# Shaping a minibinder against RNA 2',3'-cyclic phosphodiesterase

The starting design was a helical minibinder of 73 residues that laid helices 1 and 4 against an RNA 2',3'-cyclic phosphodiesterase from Vibrionaceae. All structures and binding outcomes here were computed, not measured.

Target sequence: MSKETRRLFFALDLSDTHNAKSRSAIVALKQTLAEHGRPVPDDNLHITLAFLGEVDSPAYRSLCEAADKVSLPAISTQTTETGEFPKQGILWLGIEENATLRALACQLHEAAAKILDRSAEHNFVPHITLARRARPTENRRSLRIPLTFYHFGIYASVPAENGHGIHYQCLNRWTLTR

Starting design: MATREETIEAEYELEDAISFYYDGYRPEDILEVIRKDERLLPLAKAFEKGLTKDEEEGVAVALKGLDELEAEQ

In silico complex, binder last:
């Protein structure tokens, strides 16, 4: 019997209607800045909370059970500035840290470390990737775009329906408390 | 052997994996993507050689390899 795995991550996506104006502003910024790279599709814009790698069905169920136990308030934050990881070709938009956002990422990472038998060491630098394979630029943009999250989810990287690119399929979502 | 469409899909998969590098997607996870797809196997030795220097060098080598594969199509 072959083992079936999926490439998973926990994230905050931008699909909530509370963020519609902010999402539109982030998309416009991406289009302005991504001329020298491959822009991330609008529907793939997200803040990664914890990358999980290849996950089988029993581990997926355990990860969801751990996420069920999260009891943290809704997150209000904002963007900060654009930045780059130049060797990786990543153009990103930074997210202002706060205690709740960090606690959520840390709780999910610690649960994943236990369930997947991995190191608990993790540097959390919240950001939204705007473009890949991007050439370095001198131009930083500082832009305070508000974001509010009432949910977080677990996503699979799957081939896009059109046969070109990757789509992030939401497998489950959890509500943050008010 | 592999079609153009299949090669493009493999390239997107590697690009996606690299985009999670600073989210905890380790170099060995990226190498697993390279090794599991025969279309990316030519990059494996170069990636591993880059990693003996440092992790960021390995990732940069993988990106350069993607550019070269893309240009050959």

On binder helix 1, F20 sat among largely aromatic target side chains, D16 formed salt bridges with target R7 and R132, and Y22 met target F85 and Q88. Helix 4 rested on target K87 and Q88, and its acidic D67 and E70 paired with target R133. Every substitution below was made in the binder, starting from the incumbent, the best design up to that point.

1. Y12Q and D16I came together. Y12 had lain against target R38, H164 and G165, while D16 had supplemented its salt bridges with hydrogen bonds to target S157 and Y168. Predicted binding trailed that of the incumbent, and no reliable pose emerged. Isoleucine can make none of those polar bonds, a plausible cause, though Y12Q may have contributed.

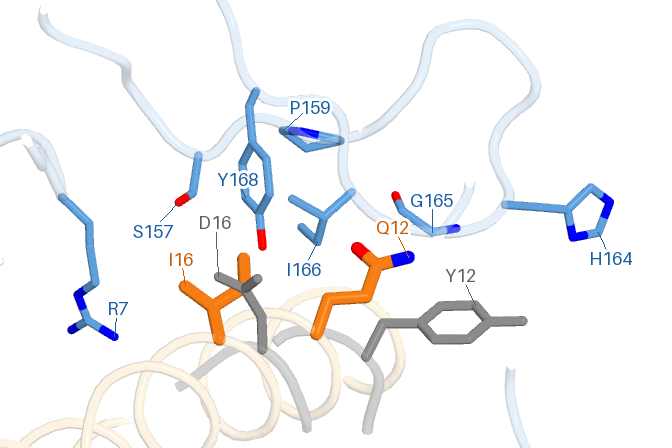
D16I and Y12Q, with old side chains gray, new ones orange, and target residues including R7, S157, H164 and Y168 blue. In every panel, a dashed line is a polar contact in that particular model; the description keeps to bonds found in a majority of the models.

2. This design combined I8M, F20L, Y25I and E70L. I8 had lacked a steady partner; F20 had touched target F9, H46, T48, F51 and Y168, Y25 target F51, and E70 target R38 and R133. Modelled affinity fell. The binder's placement became uncertain, perhaps because aromatic packing and charge pairing were removed together.

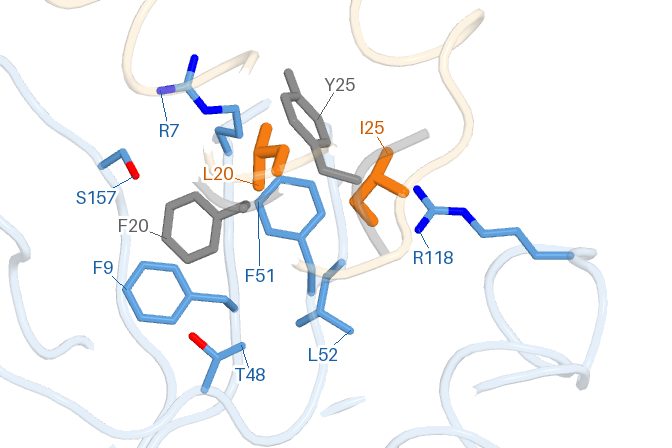
F20L and Y25I, overlaid on the earlier pose, with target F9, T48 and F51.

3. D16V alone replaced the aspartate that had bridged target R7 and R132. Its predicted binding was judged worse, with no dependable pose. Valine is similar in size but uncharged, so this isolated change suggested that the carboxylate mattered between the arginines.

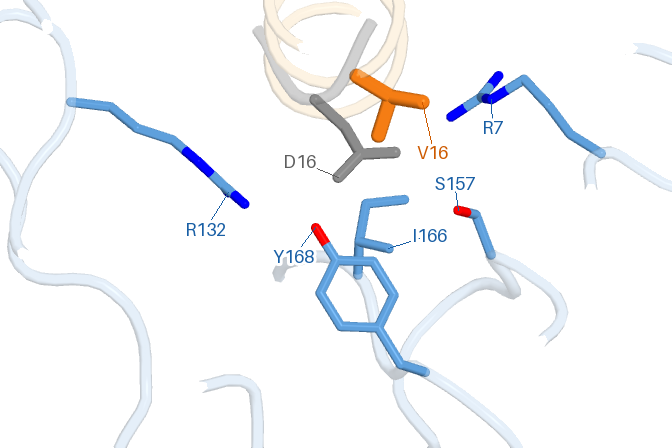
D16V, overlaid on the earlier pose, with target R7, R132, S157 and Y168.

4. E13A, E15Q and Y21M altered helix 1. E13 had paired with target R7 and E15 with target R38, while Y21 had only grazed target Q88. Computed binding trailed the incumbent's. No clear arrangement was found; weaker attraction to this arginine-rich surface was one possible reason, but neither glutamate was tested alone.

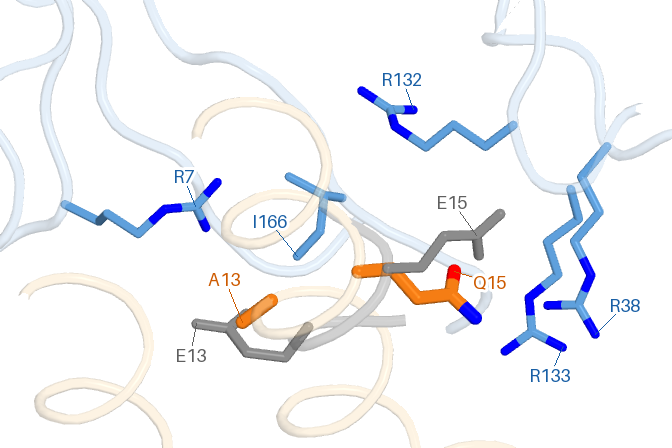
E15Q and E13A with target R7, R38, R132 and R133.

5. Next came D23H, Y25V, V59N and L63D. D23 had hydrogen-bonded to target T48, Y25 had leaned on target F51, and V59 and L63 had rested against target Q88. Expected affinity dropped, and the pose was unresolved. Polar groups may have suited the nonpolar face of helix 4 poorly, although any of the substitutions could have been responsible.

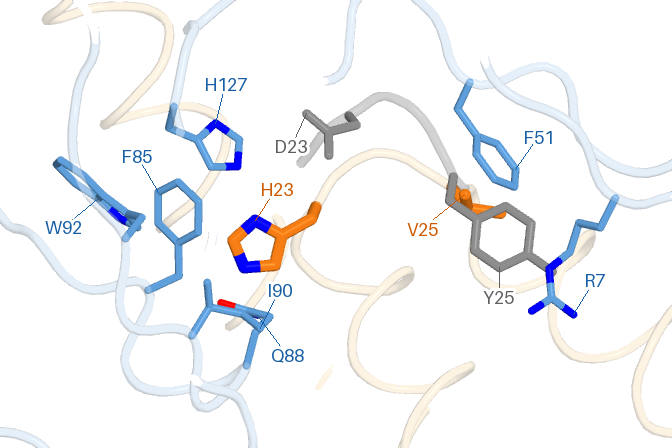
D23H and Y25V, overlaid on the earlier pose, with target F51, F85 and H127.

6. F20Y added a hydroxyl to the ring beside target F9, H46 and F51, and L63F enlarged a residue touching target Q88. Binding was predicted to be worse. Without a trustworthy pose, possible crowding could not be assigned to either position.

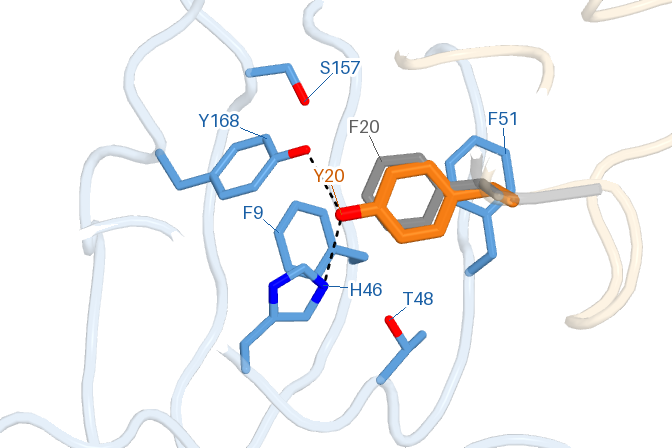
F20Y with target F9, H46, T48, F51 and Y168.

7. D16H, F20E and E56L changed the aspartate between target R7 and R132, the ring against target F9 and F51, and a glutamate that had brushed target K87 and Q88. Modelled binding lagged behind the incumbent's, and the binder found no definite seat. Losing the salt bridges while putting a charge among aromatic rings probably cost it.

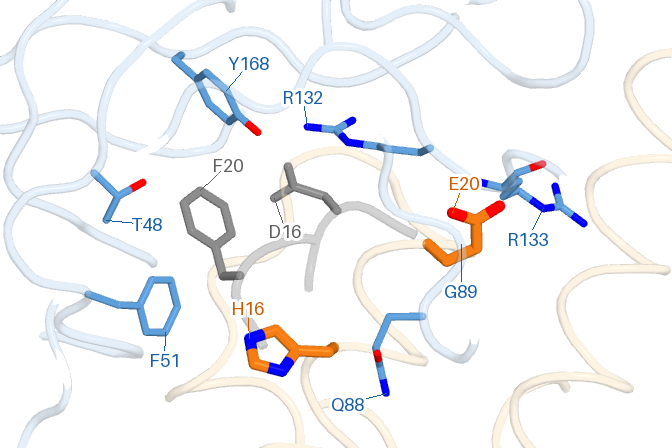
D16H and F20E, overlaid on the earlier pose, with target T48, F51, R132 and Y168.

8. D16S and E70R replaced acids that had paired with target arginines: D16 with R7 and R132, and E70 with R38 and R133. Predicted affinity fell, leaving no reliable pose. Serine cannot form a salt bridge, and the new arginine may have been repelled by the target's own.

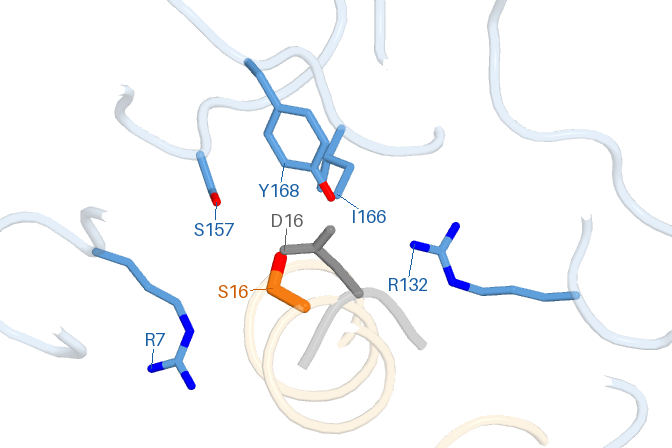
D16S with target R7, R132, S157 and Y168.

9. This design carried E15S, F20L, E56V and L66D. E15 had paired with target R38 and F20 had occupied the aromatic pocket, while E56 had skimmed target K87 and Q88, and L66 target R133. Computed binding was judged worse, and the placement was doubtful. Leucine may have filled the pocket less well than a ring, though its effect was again mixed with others.

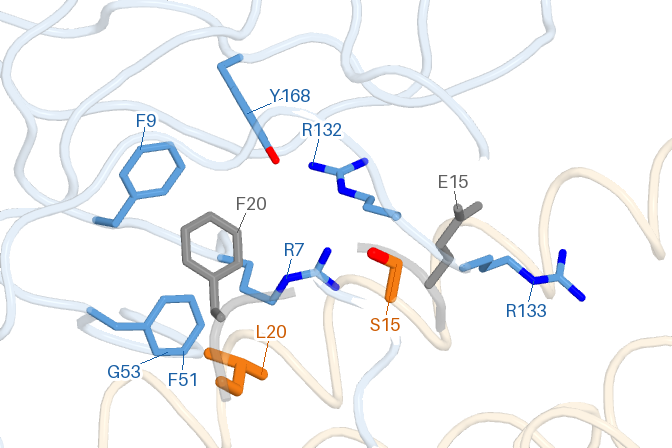
F20L and E15S, overlaid on the earlier pose, with target F9, F51, R132 and R133.

10. E13I, F20Y, Y22H and Y25Q were made together. E13 had paired with target R7, F20 had filled the pocket, Y22 had met target F85 and Q88, and Y25 had touched target F51. Predicted binding surpassed the incumbent's, and this design replaced it. Y20 stayed in the pocket and hydrogen-bonded to target H46 and Y168, while H22 preserved its predecessor's contacts. I13 only grazed target I166, but Q25 hydrogen-bonded to target R7 while still touching F51. Elsewhere, binder E9, I18 and L63 gained packing, and D23 lost its hydrogen bond to target T48. The new bonds may have outweighed the losses, but no single substitution could be credited.

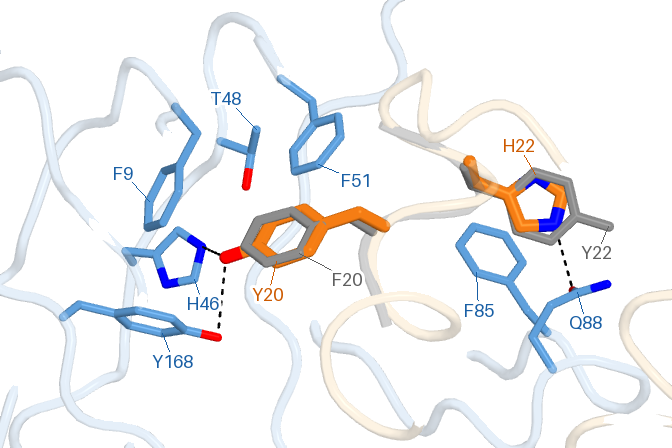
F20Y and Y22H with target H46, F51, F85, Q88 and Y168.

11. Y21P, Q25I and L63A followed. Y21 had rested on target Q88, Q25 had engaged target R7 and F51, and L63 had touched target Q88 and R133. Modelled affinity fell steeply, with no credible pose. Proline lacks a backbone amide hydrogen and may have disturbed helix 1, while the other changes removed a hydrogen-bonding group and nonpolar bulk.

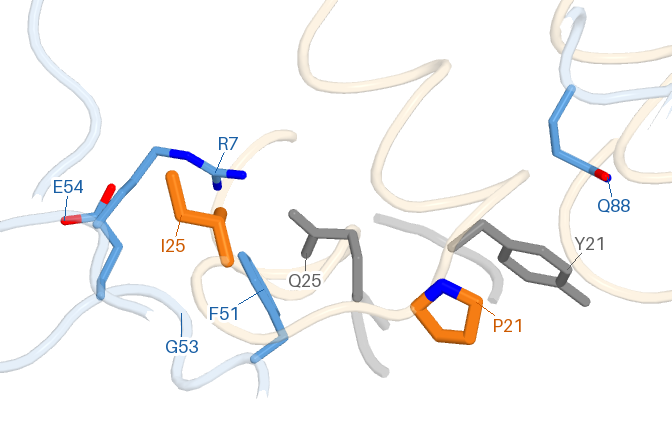
Q25I and Y21P, overlaid on the earlier pose, with target R7, F51 and Q88.

12. S19A removed the hydroxyl from a residue lying against target R132. Its predicted binding was judged better, and it was carried forward. A19 kept that contact, while D16 lost its packing against target I166 and Y20 its hydrogen bond to target Y168. These contacts did not explain the gain; alanine's stronger preference for helices might.

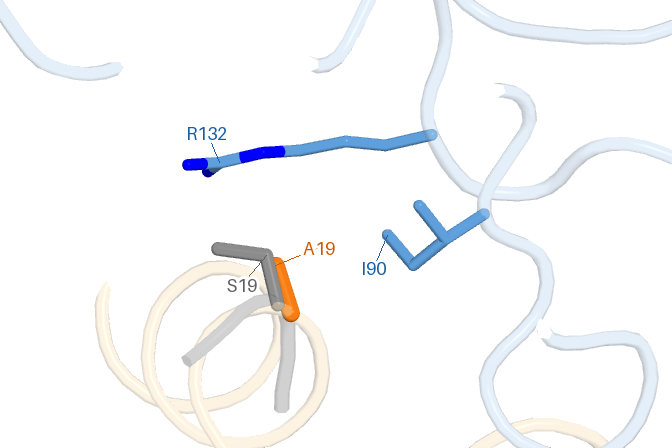
S19A with target I90 and R132.

13. This design combined Y20R, E56K, L63Y and D67E. Y20 had touched target F9, T48 and F51 and hydrogen-bonded to H46; binder E56, L63 and D67 had met target K87, Q88 and R133, respectively. Computed binding trailed the incumbent's by a wide margin. The pose was indeterminate, plausibly because added positive charge suited neither the aromatic pocket nor its basic surroundings.

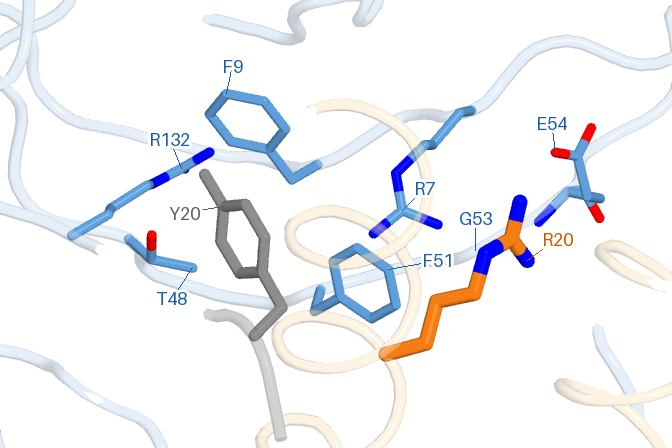
Y20R, overlaid on the earlier pose, with target R7, F9, F51 and R132.

14. Y12D came with Y20F, a return to the original ring. Y12 had hydrogen-bonded to target R38 and covered H164, G165 and I166; Y20 had hydrogen-bonded to target H46. Expected affinity rose, and both substitutions were kept. D12 hydrogen-bonded to the backbone of target G165, and F20 nestled against target F9, T48, F51 and Y168. Binder D16 regained target I166 but lost hydrogen bonds to R7 and S157, and binder L66 lost one to target R133. The hydroxyl at position 20 thus seemed dispensable, and an extra acid may have suited the basic surface, though the two effects were not separated.

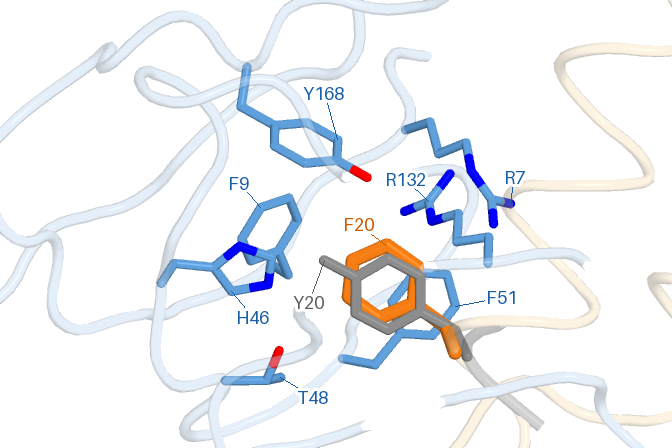
Y20F with target F9, H46, T48, F51 and Y168.

15. H22P alone replaced a histidine that had lain against target F85 and hydrogen-bonded to target Q88. Predicted binding was judged far worse, and no convincing pose remained. Proline could not supply that bond and, in this sequence, may have strained the end of helix 1.

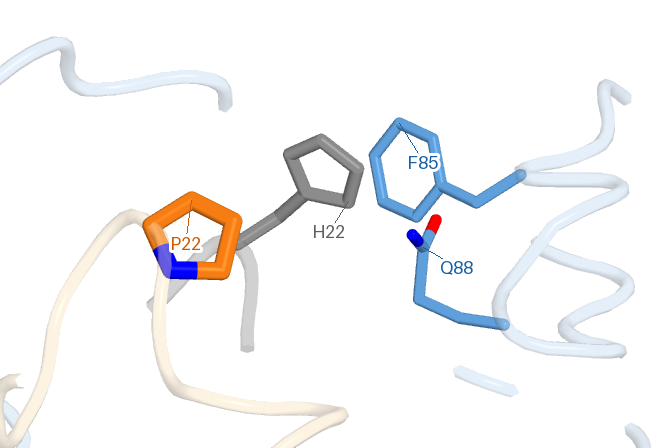
H22P, overlaid on the earlier pose, with target F85 and Q88.

16. H22P was combined with G50A and G58A. H22 had engaged target F85 and Q88, whereas the glycines, in helices 3 and 4, had made no lasting target contact. Modelled binding surpassed the incumbent's, and all three substitutions were retained. P22 sat against target F85 and Q88 without the hydrogen bond, and binder V59 gained contact with Q88. Neither alanine steadily touched the target, yet only that pair distinguished this design from the previous one. Replacing flexible glycines may have steadied the fold enough to accommodate proline.

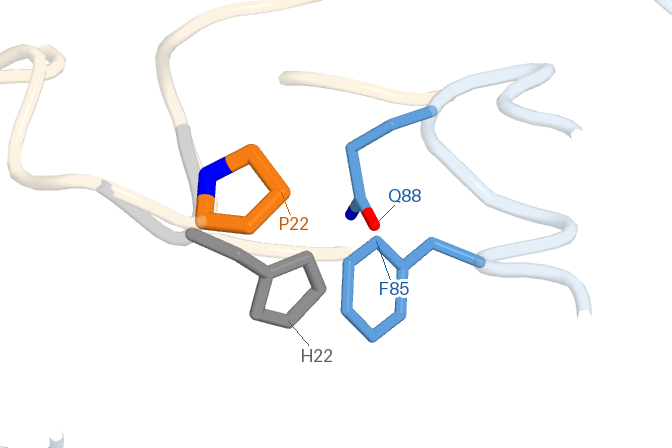
H22P with target F85 and Q88.

17. G24L and E70D changed a loop glycine that had brushed target F51 and a glutamate paired with target R133. Predicted affinity fell sharply. L24 pressed against target F51 and D70 kept the salt bridge, but the binder shifted: D12 gained a salt bridge with target R38, while I8 lost target V158, P159 and I166. A bulkier loop or a shorter acid may have forced that move, giving up more than it gained.

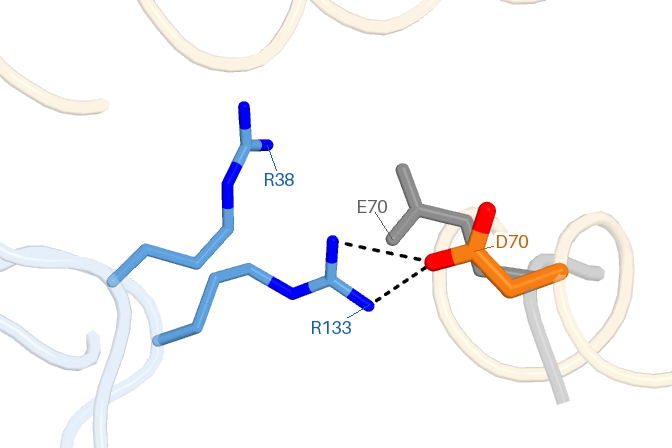
E70D with target R38 and R133.

The best design overall was design 16, predicted to bind far better than the start. It carried Y12D, E13I, S19A, Y22P, Y25Q, G50A and G58A.

Final design: MATREETIEAEDILEDAIAFYPDGQRPEDILEVIRKDERLLPLAKAFEKALTKDEEEAVAVALKGLDELEAEQ

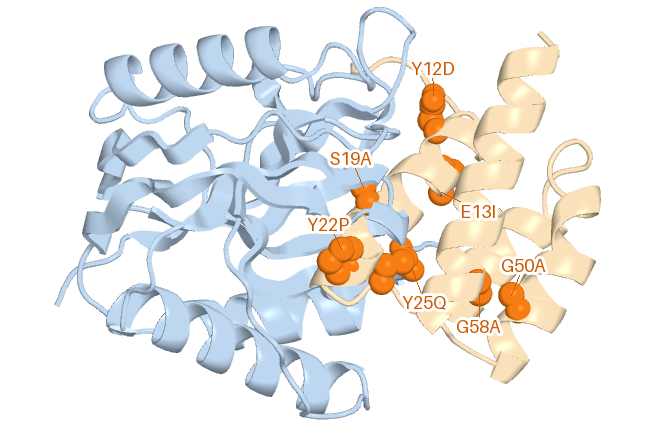
The whole final complex, with the target pale blue, the binder pale orange, and side chains that differ from the start as orange spheres.

The predictions favored a binder with an aromatic anchor flanked by acids. At binder position 20, phenylalanine or tyrosine suited the pocket formed by target F9, T48, F51 and Y168. At position 16 they favored aspartate between target R7 and R132, and every design that replaced it fared worse. Binder E15, D67 and E70 supplied further acids around target R133.

Around that core, the favored design had alanine at 19 against target R132, hydrogen-bonding side chains at 12 and 25 for target G165 and R7, and nonpolar ones at 8, beside target P159 and I166, and at 59 and 63, against target Q88. Proline at 22 was favored only alongside alanines at 50 and 58.

The predictions argued against added positive charge facing this basic surface, a nonaromatic residue at 20, proline at 21, bulk at 24 and replacement of binder L63. Those changes were tried only in combination, so each was a weaker warning than the isolated loss of D16.